# Mutating a minibinder against an AsnC/Lrp ligand-binding domain

The target was a transcription regulator AsnC/Lrp ligand binding domain-containing protein from Nitrososphaerota.

Target sequence: MDIDESQLGFGVKAYVGINRDPKFKTDIHESLLEIPEIDRIIEVTGRFDLMVGALAEDLEQLHNIVVDKIGKIDGIQNTETFVELERTEKSPMYLSN

Starting binder: MSKRTLKRALKLIEILARGEGVKLRNRYEFDDGLYEGYLFDIDDDDDDIVGEVEVEKIDDDDDDDDDDDVYQLIFDFKKNGVWHRWIIIIR

Predicted complex (target, then binder):
Amino acid sequence: MDIDESQLGFGVKAYVGINRDPKFKTDIHESLLEIPEIDRIIEVTGRFDLMVGALAEDLEQLHNIVVDKIGKIDGIQNTETFVELERTEKSPMYLSN
Amino acid sequence: MSKRTLKRALKLIEILARGEGVKLRNRYEFDDGLYEGYLFDIDDDDDDIVGEVEVEKIDDDDDDDDDDDVYQLIFDFKKNGVWHRWIIIIR
Repeated sequence: MDIDESQLGFGVKAYVGINRDPKFKTDIHESLLEIPEIDRIIEVTGRFDLMVGALAEDLEQLHNIVVDKIGKIDGIQNTETFVELERTEKSPMYLSN
Repeated sequence: MSKRTLKRALKLIEILARGEGVKLRNRYEFDDGLYEGYLFDIDDDDDDIVGEVEVEKIDDDDDDDDDDDVYQLIFDFKKNGVWHRWIIIIR
């Protein structure tokens, strides 16, 4: 059995799109702030009301965060989770002569 | 689809399905020239809404270089009145 080294203190980064009942907007925001694995909460336009960044040790923990923590907050209607496989970091460069 | 990509997709599906009371059933293969991949049904033991998982090639690069192919896994299921969709890119 091959051991995957993705366990070296990194984990799974995900972006969670959320639709919610606007009646619960403030309560949902406060509840999301209490979830330690969430690193950003962004109100957006478009298909989702919120985009949330989450960090987990593995996919099983990510599933628990999304389904058992986020999904249990009153007013959440649906989630859509994009799991990051690879990330390239690049600083924007200014145009110059 | 390479055996490596299929094996990775099946491992992800097993992780996402584990502990949720769902069963992975009905494996379909498709290749219609525009889309290719696998489709699996997920049955709920309680007769609630059935989930679905799909693994689909999402680039047009298609020839014999499997290492460049990109697939998308879409896993849908409903729990406690909330729909959850997972979108995972497999390379």

All structures and binding outcomes here were computed, and none was tested experimentally.

## Trp86Phe

The binder's Trp86, on strand 6, lay against target Leu59, Leu62, His63, Val66 and Thr81. After Trp86Phe, predicted affinity was higher, and this mutant became the incumbent, the design to beat. Phenylalanine gave up Leu59 and His63, kept the rest and reached Val67. The smaller ring may have fitted this largely nonpolar patch more comfortably.

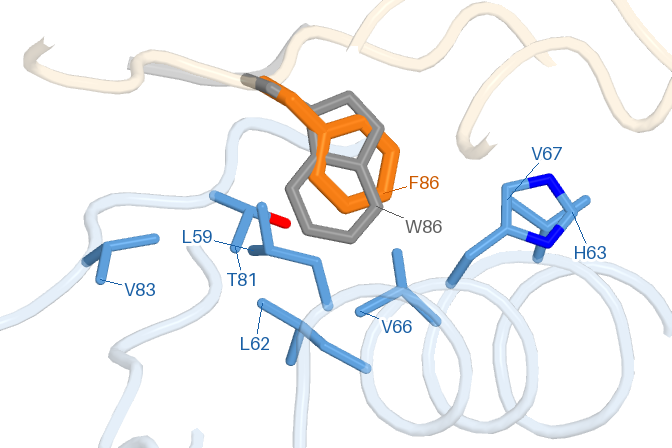
Trp86Phe beside target Leu62, Val66, Val67 and Thr81, with the old side chain gray, the new one orange and target residues blue. Each close-up shows one of several predicted models, with close polar atoms joined by dashes; the text goes by what most predictions agree on, which may be fewer bonds.

## Trp83Asn/Ile87Tyr

On the same strand, Trp83 made backbone hydrogen bonds to target Gln77 and Thr79, while Ile87 made one to Thr81 and touched Glu80 and Phe82. The mutations left the modelled grip about as it was, and the incumbent stayed. Asn83 added a hydrogen bond to target Asn78, and Tyr87 one to Glu80. Exposed polar groups already bond with water, which may explain the lack of gain.

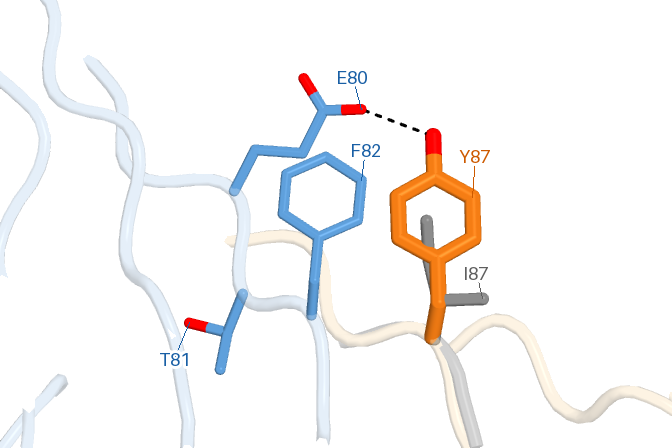
Ile87Tyr near target Glu80, Thr81 and Phe82.

## Val82His

The binder's Val82 rested on target Ile76 and Asn78. By the model's reckoning, Val82His was a weaker binder, and it was dropped. Histidine touched target Gln77 and hydrogen-bonded to the Ile76 backbone, but lost valine's packing. A polar ring was probably a poor substitute beside an isoleucine.

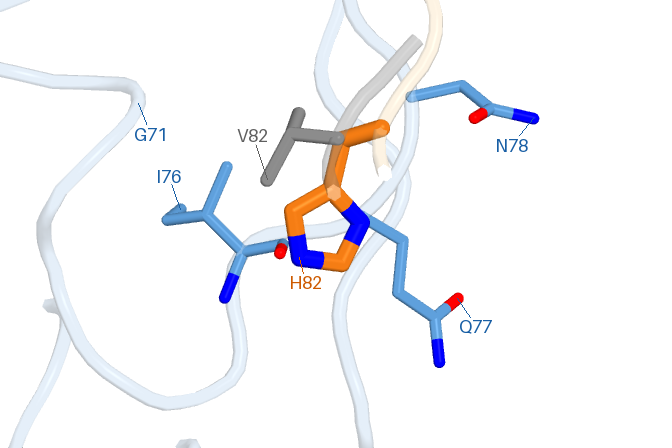
Val82His near target Ile76, Gln77 and Asn78.

## His84Tyr/Arg85Tyr

His84 packed against target Val66, Val67 and Thr79, also hydrogen-bonding to the last. Arg85 touched Glu80 and paired its backbone with Thr79 and Thr81. Introducing two tyrosines produced a large loss in predicted binding, and the mutant was rejected. The model could not place the binder reliably, so neither mutation could be singled out, though crowding was plausible.

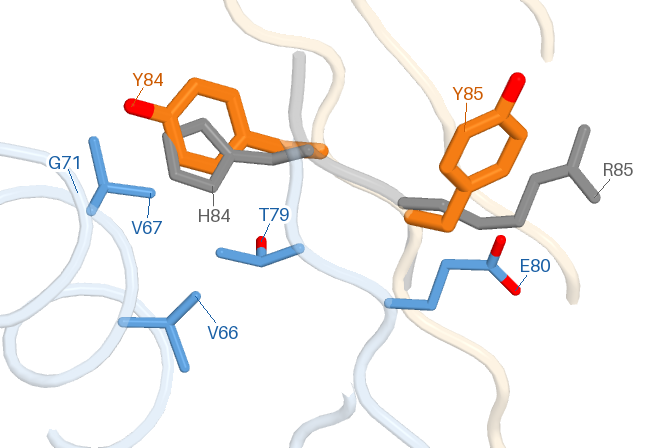
His84Tyr/Arg85Tyr with target Val66, Val67, Thr79 and Glu80.

## Trp83Ser/Arg85Leu

These two binder positions held backbone bonds to target Gln77, Thr79 and Thr81, with Arg85 also touching Glu80. Per the model, the pair lowered affinity, so it was discarded. The backbone bonds survived, but binder Phe86 lost target Leu62 and Ile87 lost Glu80. Removing a positive charge beside that glutamate may have contributed.

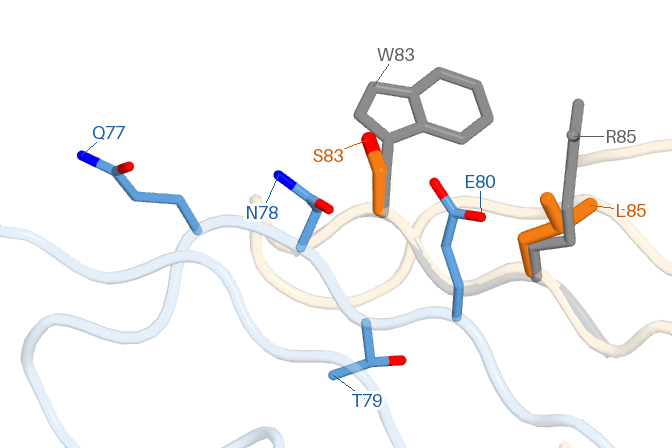
Trp83Ser/Arg85Leu along target Gln77, Asn78, Thr79 and Glu80.

## Arg18Tyr/Phe86Met

Arg18, in the binder's first helix, formed a salt bridge with target Glu60 and touched His63. Phe86 covered Leu62, Val66, Val67 and Thr81. After both changed, predicted affinity was lower, and the incumbent stood. Tyr18 found no lasting partner, and Met86 gained His63 but left both valines. Either the missing charge or the missing ring could have been responsible.

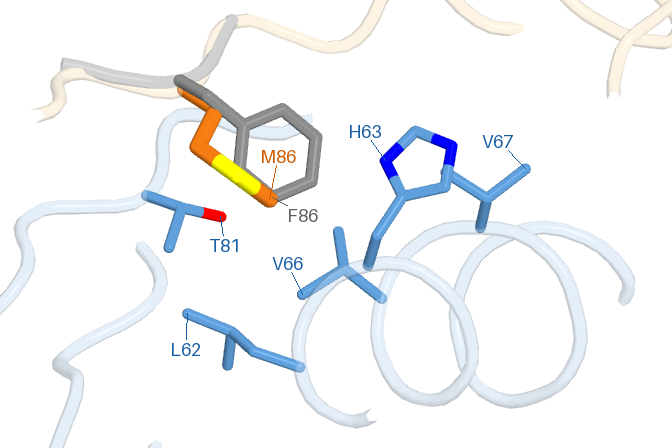
Phe86Met among target Leu62, His63, Val66, Val67 and Thr81.

## Ile15Val/Lys79Arg

The binder's Ile15 touched target Leu59 and Glu60, while Lys79 lay on Val67 and formed a salt bridge with Asp68. These conservative swaps kept the computed grip roughly unchanged and were not adopted. Both residues retained their packing, but the salt bridge disappeared, suggesting that it mattered little.

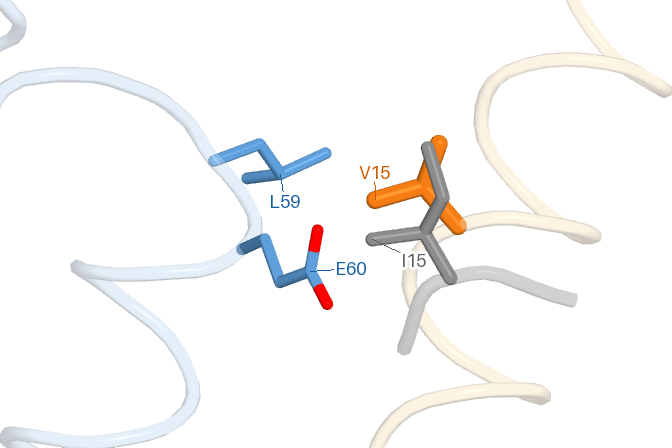
Ile15Val beside target Leu59 and Glu60.

## Glu20Ser/Phe77Met/Val82Ile

In the incumbent, helix residue Glu20 had no stable partner, Phe77 on strand 5 touched target Val67, and Val82 touched Ile76 and Asn78. The model rated the triple mutant a stronger binder, and it took over as incumbent. Ser20 hydrogen-bonded to target His63, Met77 kept Val67, and Ile82 packed against Gly71 and Ile76. A short polar side chain and a longer nonpolar one both seemed suited to their spots, but no mutation could be credited alone.

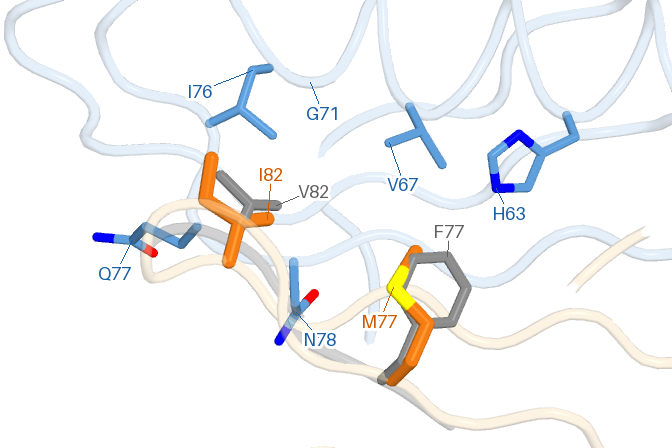
Phe77Met and Val82Ile near target Val67, Gly71 and Ile76.

## Leu12Phe/Leu16Tyr/Arg18Lys

On the binder's helix, Leu12 and Leu16 both met target Leu59, Leu16 also touched His63, and Arg18 paired with Glu60. Together, the mutations produced a steep loss in predicted binding and were set aside. The aromatics kept the leucines' partners, but Lys18 lost the salt bridge and binder Ile15 came off Leu59. Bulkier rings may have disturbed how the helix sat.

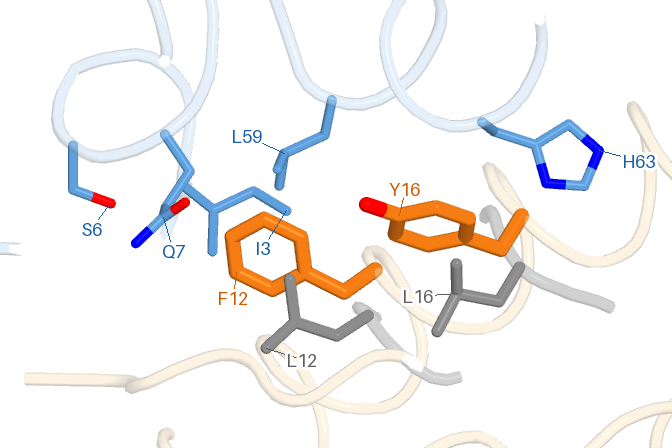
Leu12Phe and Leu16Tyr near target Leu59 and His63.

## Gly19Ala/Tyr28Leu

The binder's Gly19 only grazed target His63, and Tyr28, on strand 2, had no persistent target contact. Per the model, the pair boosted affinity, making this the new incumbent. Ala19 packed against His63 and binder Ile88 gained target Val83, while Leu28 still made no regular contact. Alanine offers a methyl group and favors helices more than glycine, although Leu28 might have helped indirectly.

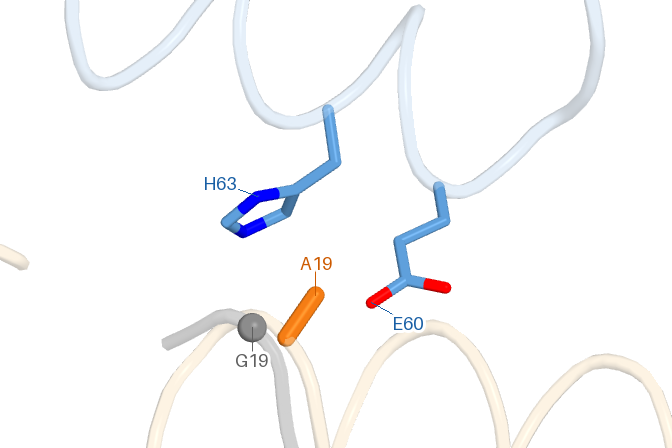
Gly19Ala near target Glu60 and His63.

## Met77Phe

By now the binder's Met77 had no consistent hold on the target. After it reverted to phenylalanine, predicted affinity was about the same, so methionine stayed. Phe77 touched target His63 and Val67, and the salt bridge from binder Lys79 to Asp68 returned, while Leu16 lost His63. Position 77 apparently tolerated either side chain.

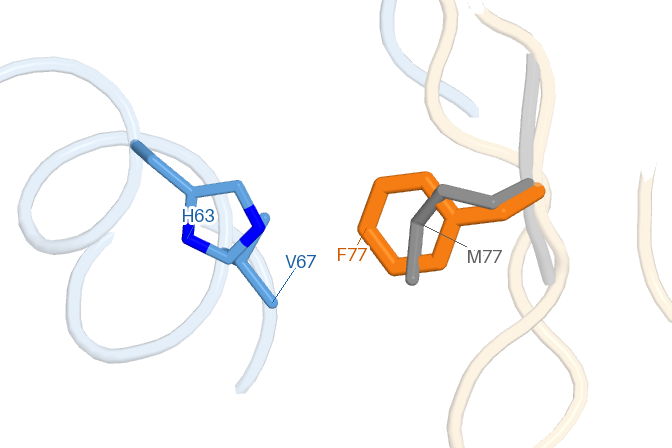
Met77Phe beside target His63 and Val67.

## Lys79Phe/Arg85Pro/Arg91Val

Lys79 touched target Val67. Arg85 had backbone bonds to Thr79 and Thr81 plus a salt bridge to Glu80, and terminal Arg91 touched Leu85 and paired with Glu86. Replacing all three greatly loosened the modelled grip, and the incumbent remained. Phe79 added target His63, but both salt bridges vanished, as did the backbone bonds from binder positions 83 and 85 to Thr79. Proline has no backbone NH to donate, making it a likely, though unproven, culprit.

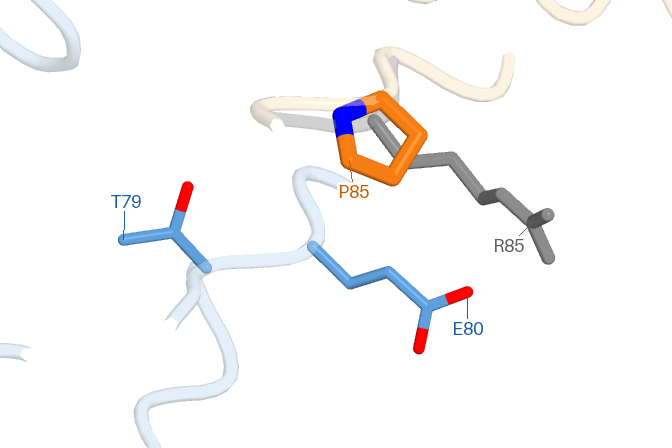
Arg85Pro opposite target Thr79 and Glu80.

## Asp59Asn/Asp65Asn

Neither of these binder loop aspartates engaged the target. By the model's reckoning, the mutant bound about as well as the incumbent, and it was not kept. The asparagines also stayed clear, so the two charges were probably too remote to matter.

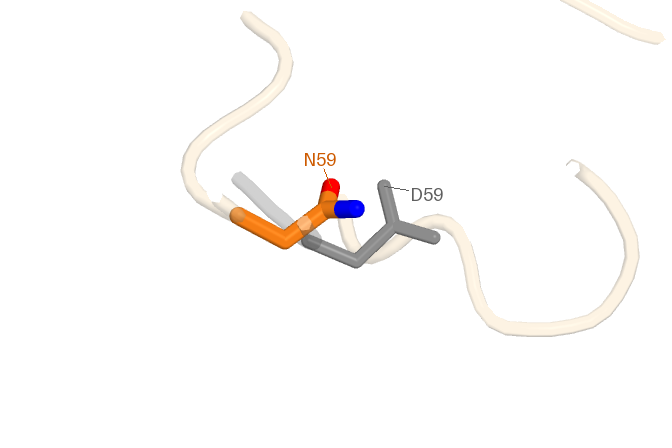
Asp59Asn, with no target residue near enough to draw.

## Asp47Lys/Asp66Glu

These binder loop residues also lacked regular target contacts. Swapping them produced no appreciable change in predicted binding, and the incumbent held. Neither replacement found a partner, which probably explains why even a charge reversal went unnoticed.

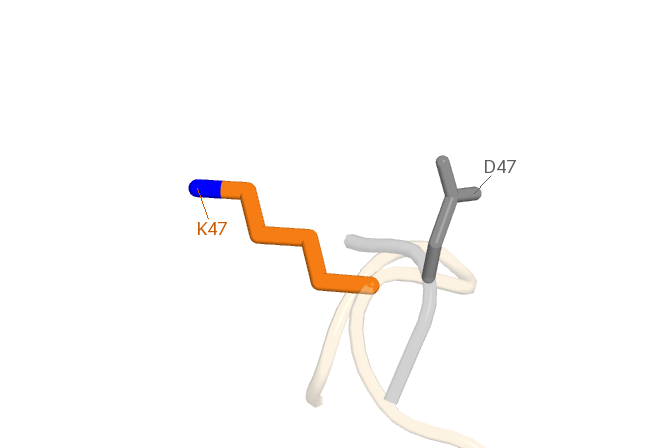
Asp47Lys, with no target residue in drawing range.

## Leu16Ala

The binder's Leu16 lay against target Leu59 and His63. Per the model, this single mutation sharply lowered affinity, so leucine was retained. Alanine merely brushed His63, and neighboring Ile15 lost target Leu59 too. Leucine's bulk seemed to anchor the helix on this patch.

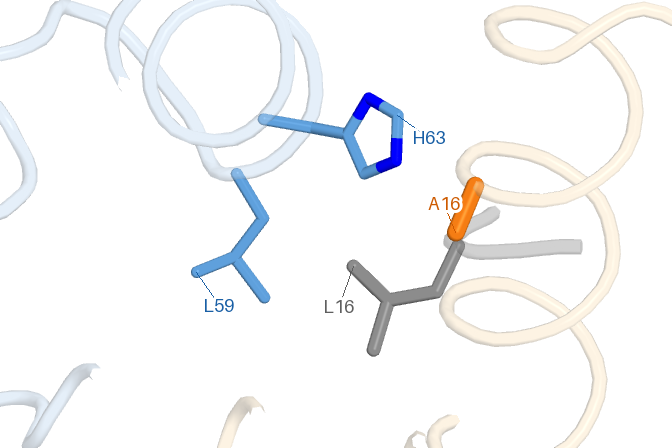
Leu16Ala facing target Leu59 and His63.

## Ile42Val

Ile42 sat in a binder loop without a lasting target contact. After Ile42Val, predicted affinity was essentially the same, and isoleucine stayed. Valine was equally uninvolved, so the lost methyl group presumably cost the interface nothing.

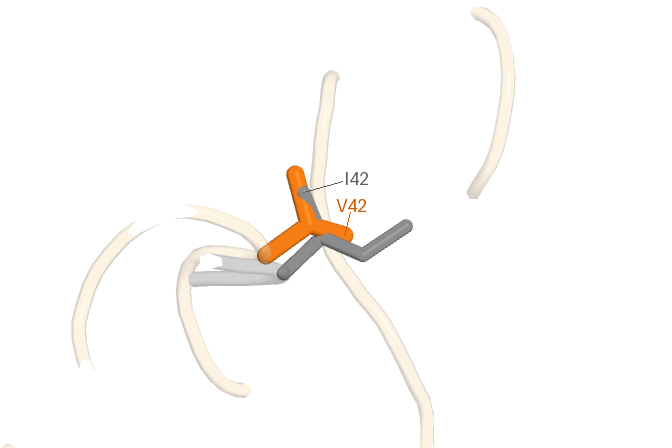
Ile42Val, with no target residue close enough to show.

## What this target wants

The best design carried Gly19Ala/Glu20Ser/Tyr28Leu/Phe77Met/Val82Ile/Trp86Phe. It was predicted to bind far better than the starting binder, with a confidently modelled interface.

Final binder: MSKRTLKRALKLIEILARASGVKLRNRLEFDDGLYEGYLFDIDDDDDDIVGEVEVEKIDDDDDDDDDDDVYQLIFDMKKNGIWHRFIIIIR

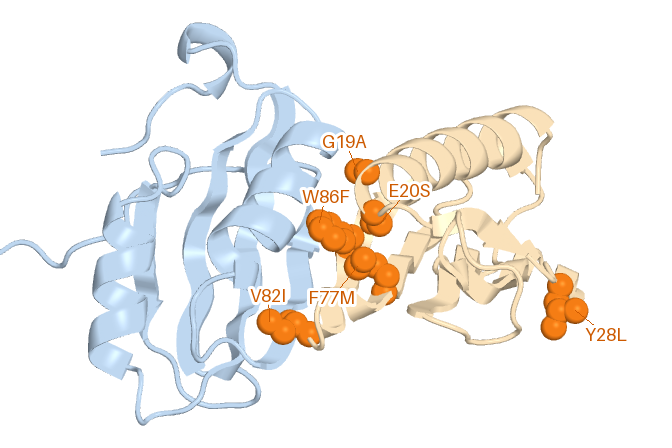
The final complex, with the target pale blue, the binder pale orange and side chains that differ from the start as orange spheres.

The predictions favored nonpolar cover for the target's helical patch from Leu59 to Val67. Binder positions 12, 15 and 16 supplied aliphatic side chains, with Leu16 the best-supported anchor, and phenylalanine beat tryptophan at 86. Small residues, Ala19 and Ser20, appeared to suit target His63, though each arrived with other mutations. Position 82 did better with a branched nonpolar residue than with histidine beside target Ile76.

The predictions also favored intact backbone pairing between binder positions 83, 85 and 87 and the target strand from Thr79 to Val83. The best design kept His84 against target Val67 and Thr79, and arginines at 85 and 91 opposite Glu80 and Glu86. Every mutant that replaced Arg18 or Arg85 fared worse, although neither was changed alone.

The changes to avoid, by these predictions, were shrinking Leu16 to alanine and, less certainly, putting proline or paired tyrosines in the binding strand or large aromatics at 12 and 16. Extra hydrogen bonds did not guarantee a gain, and the loop mutations away from the target made little difference.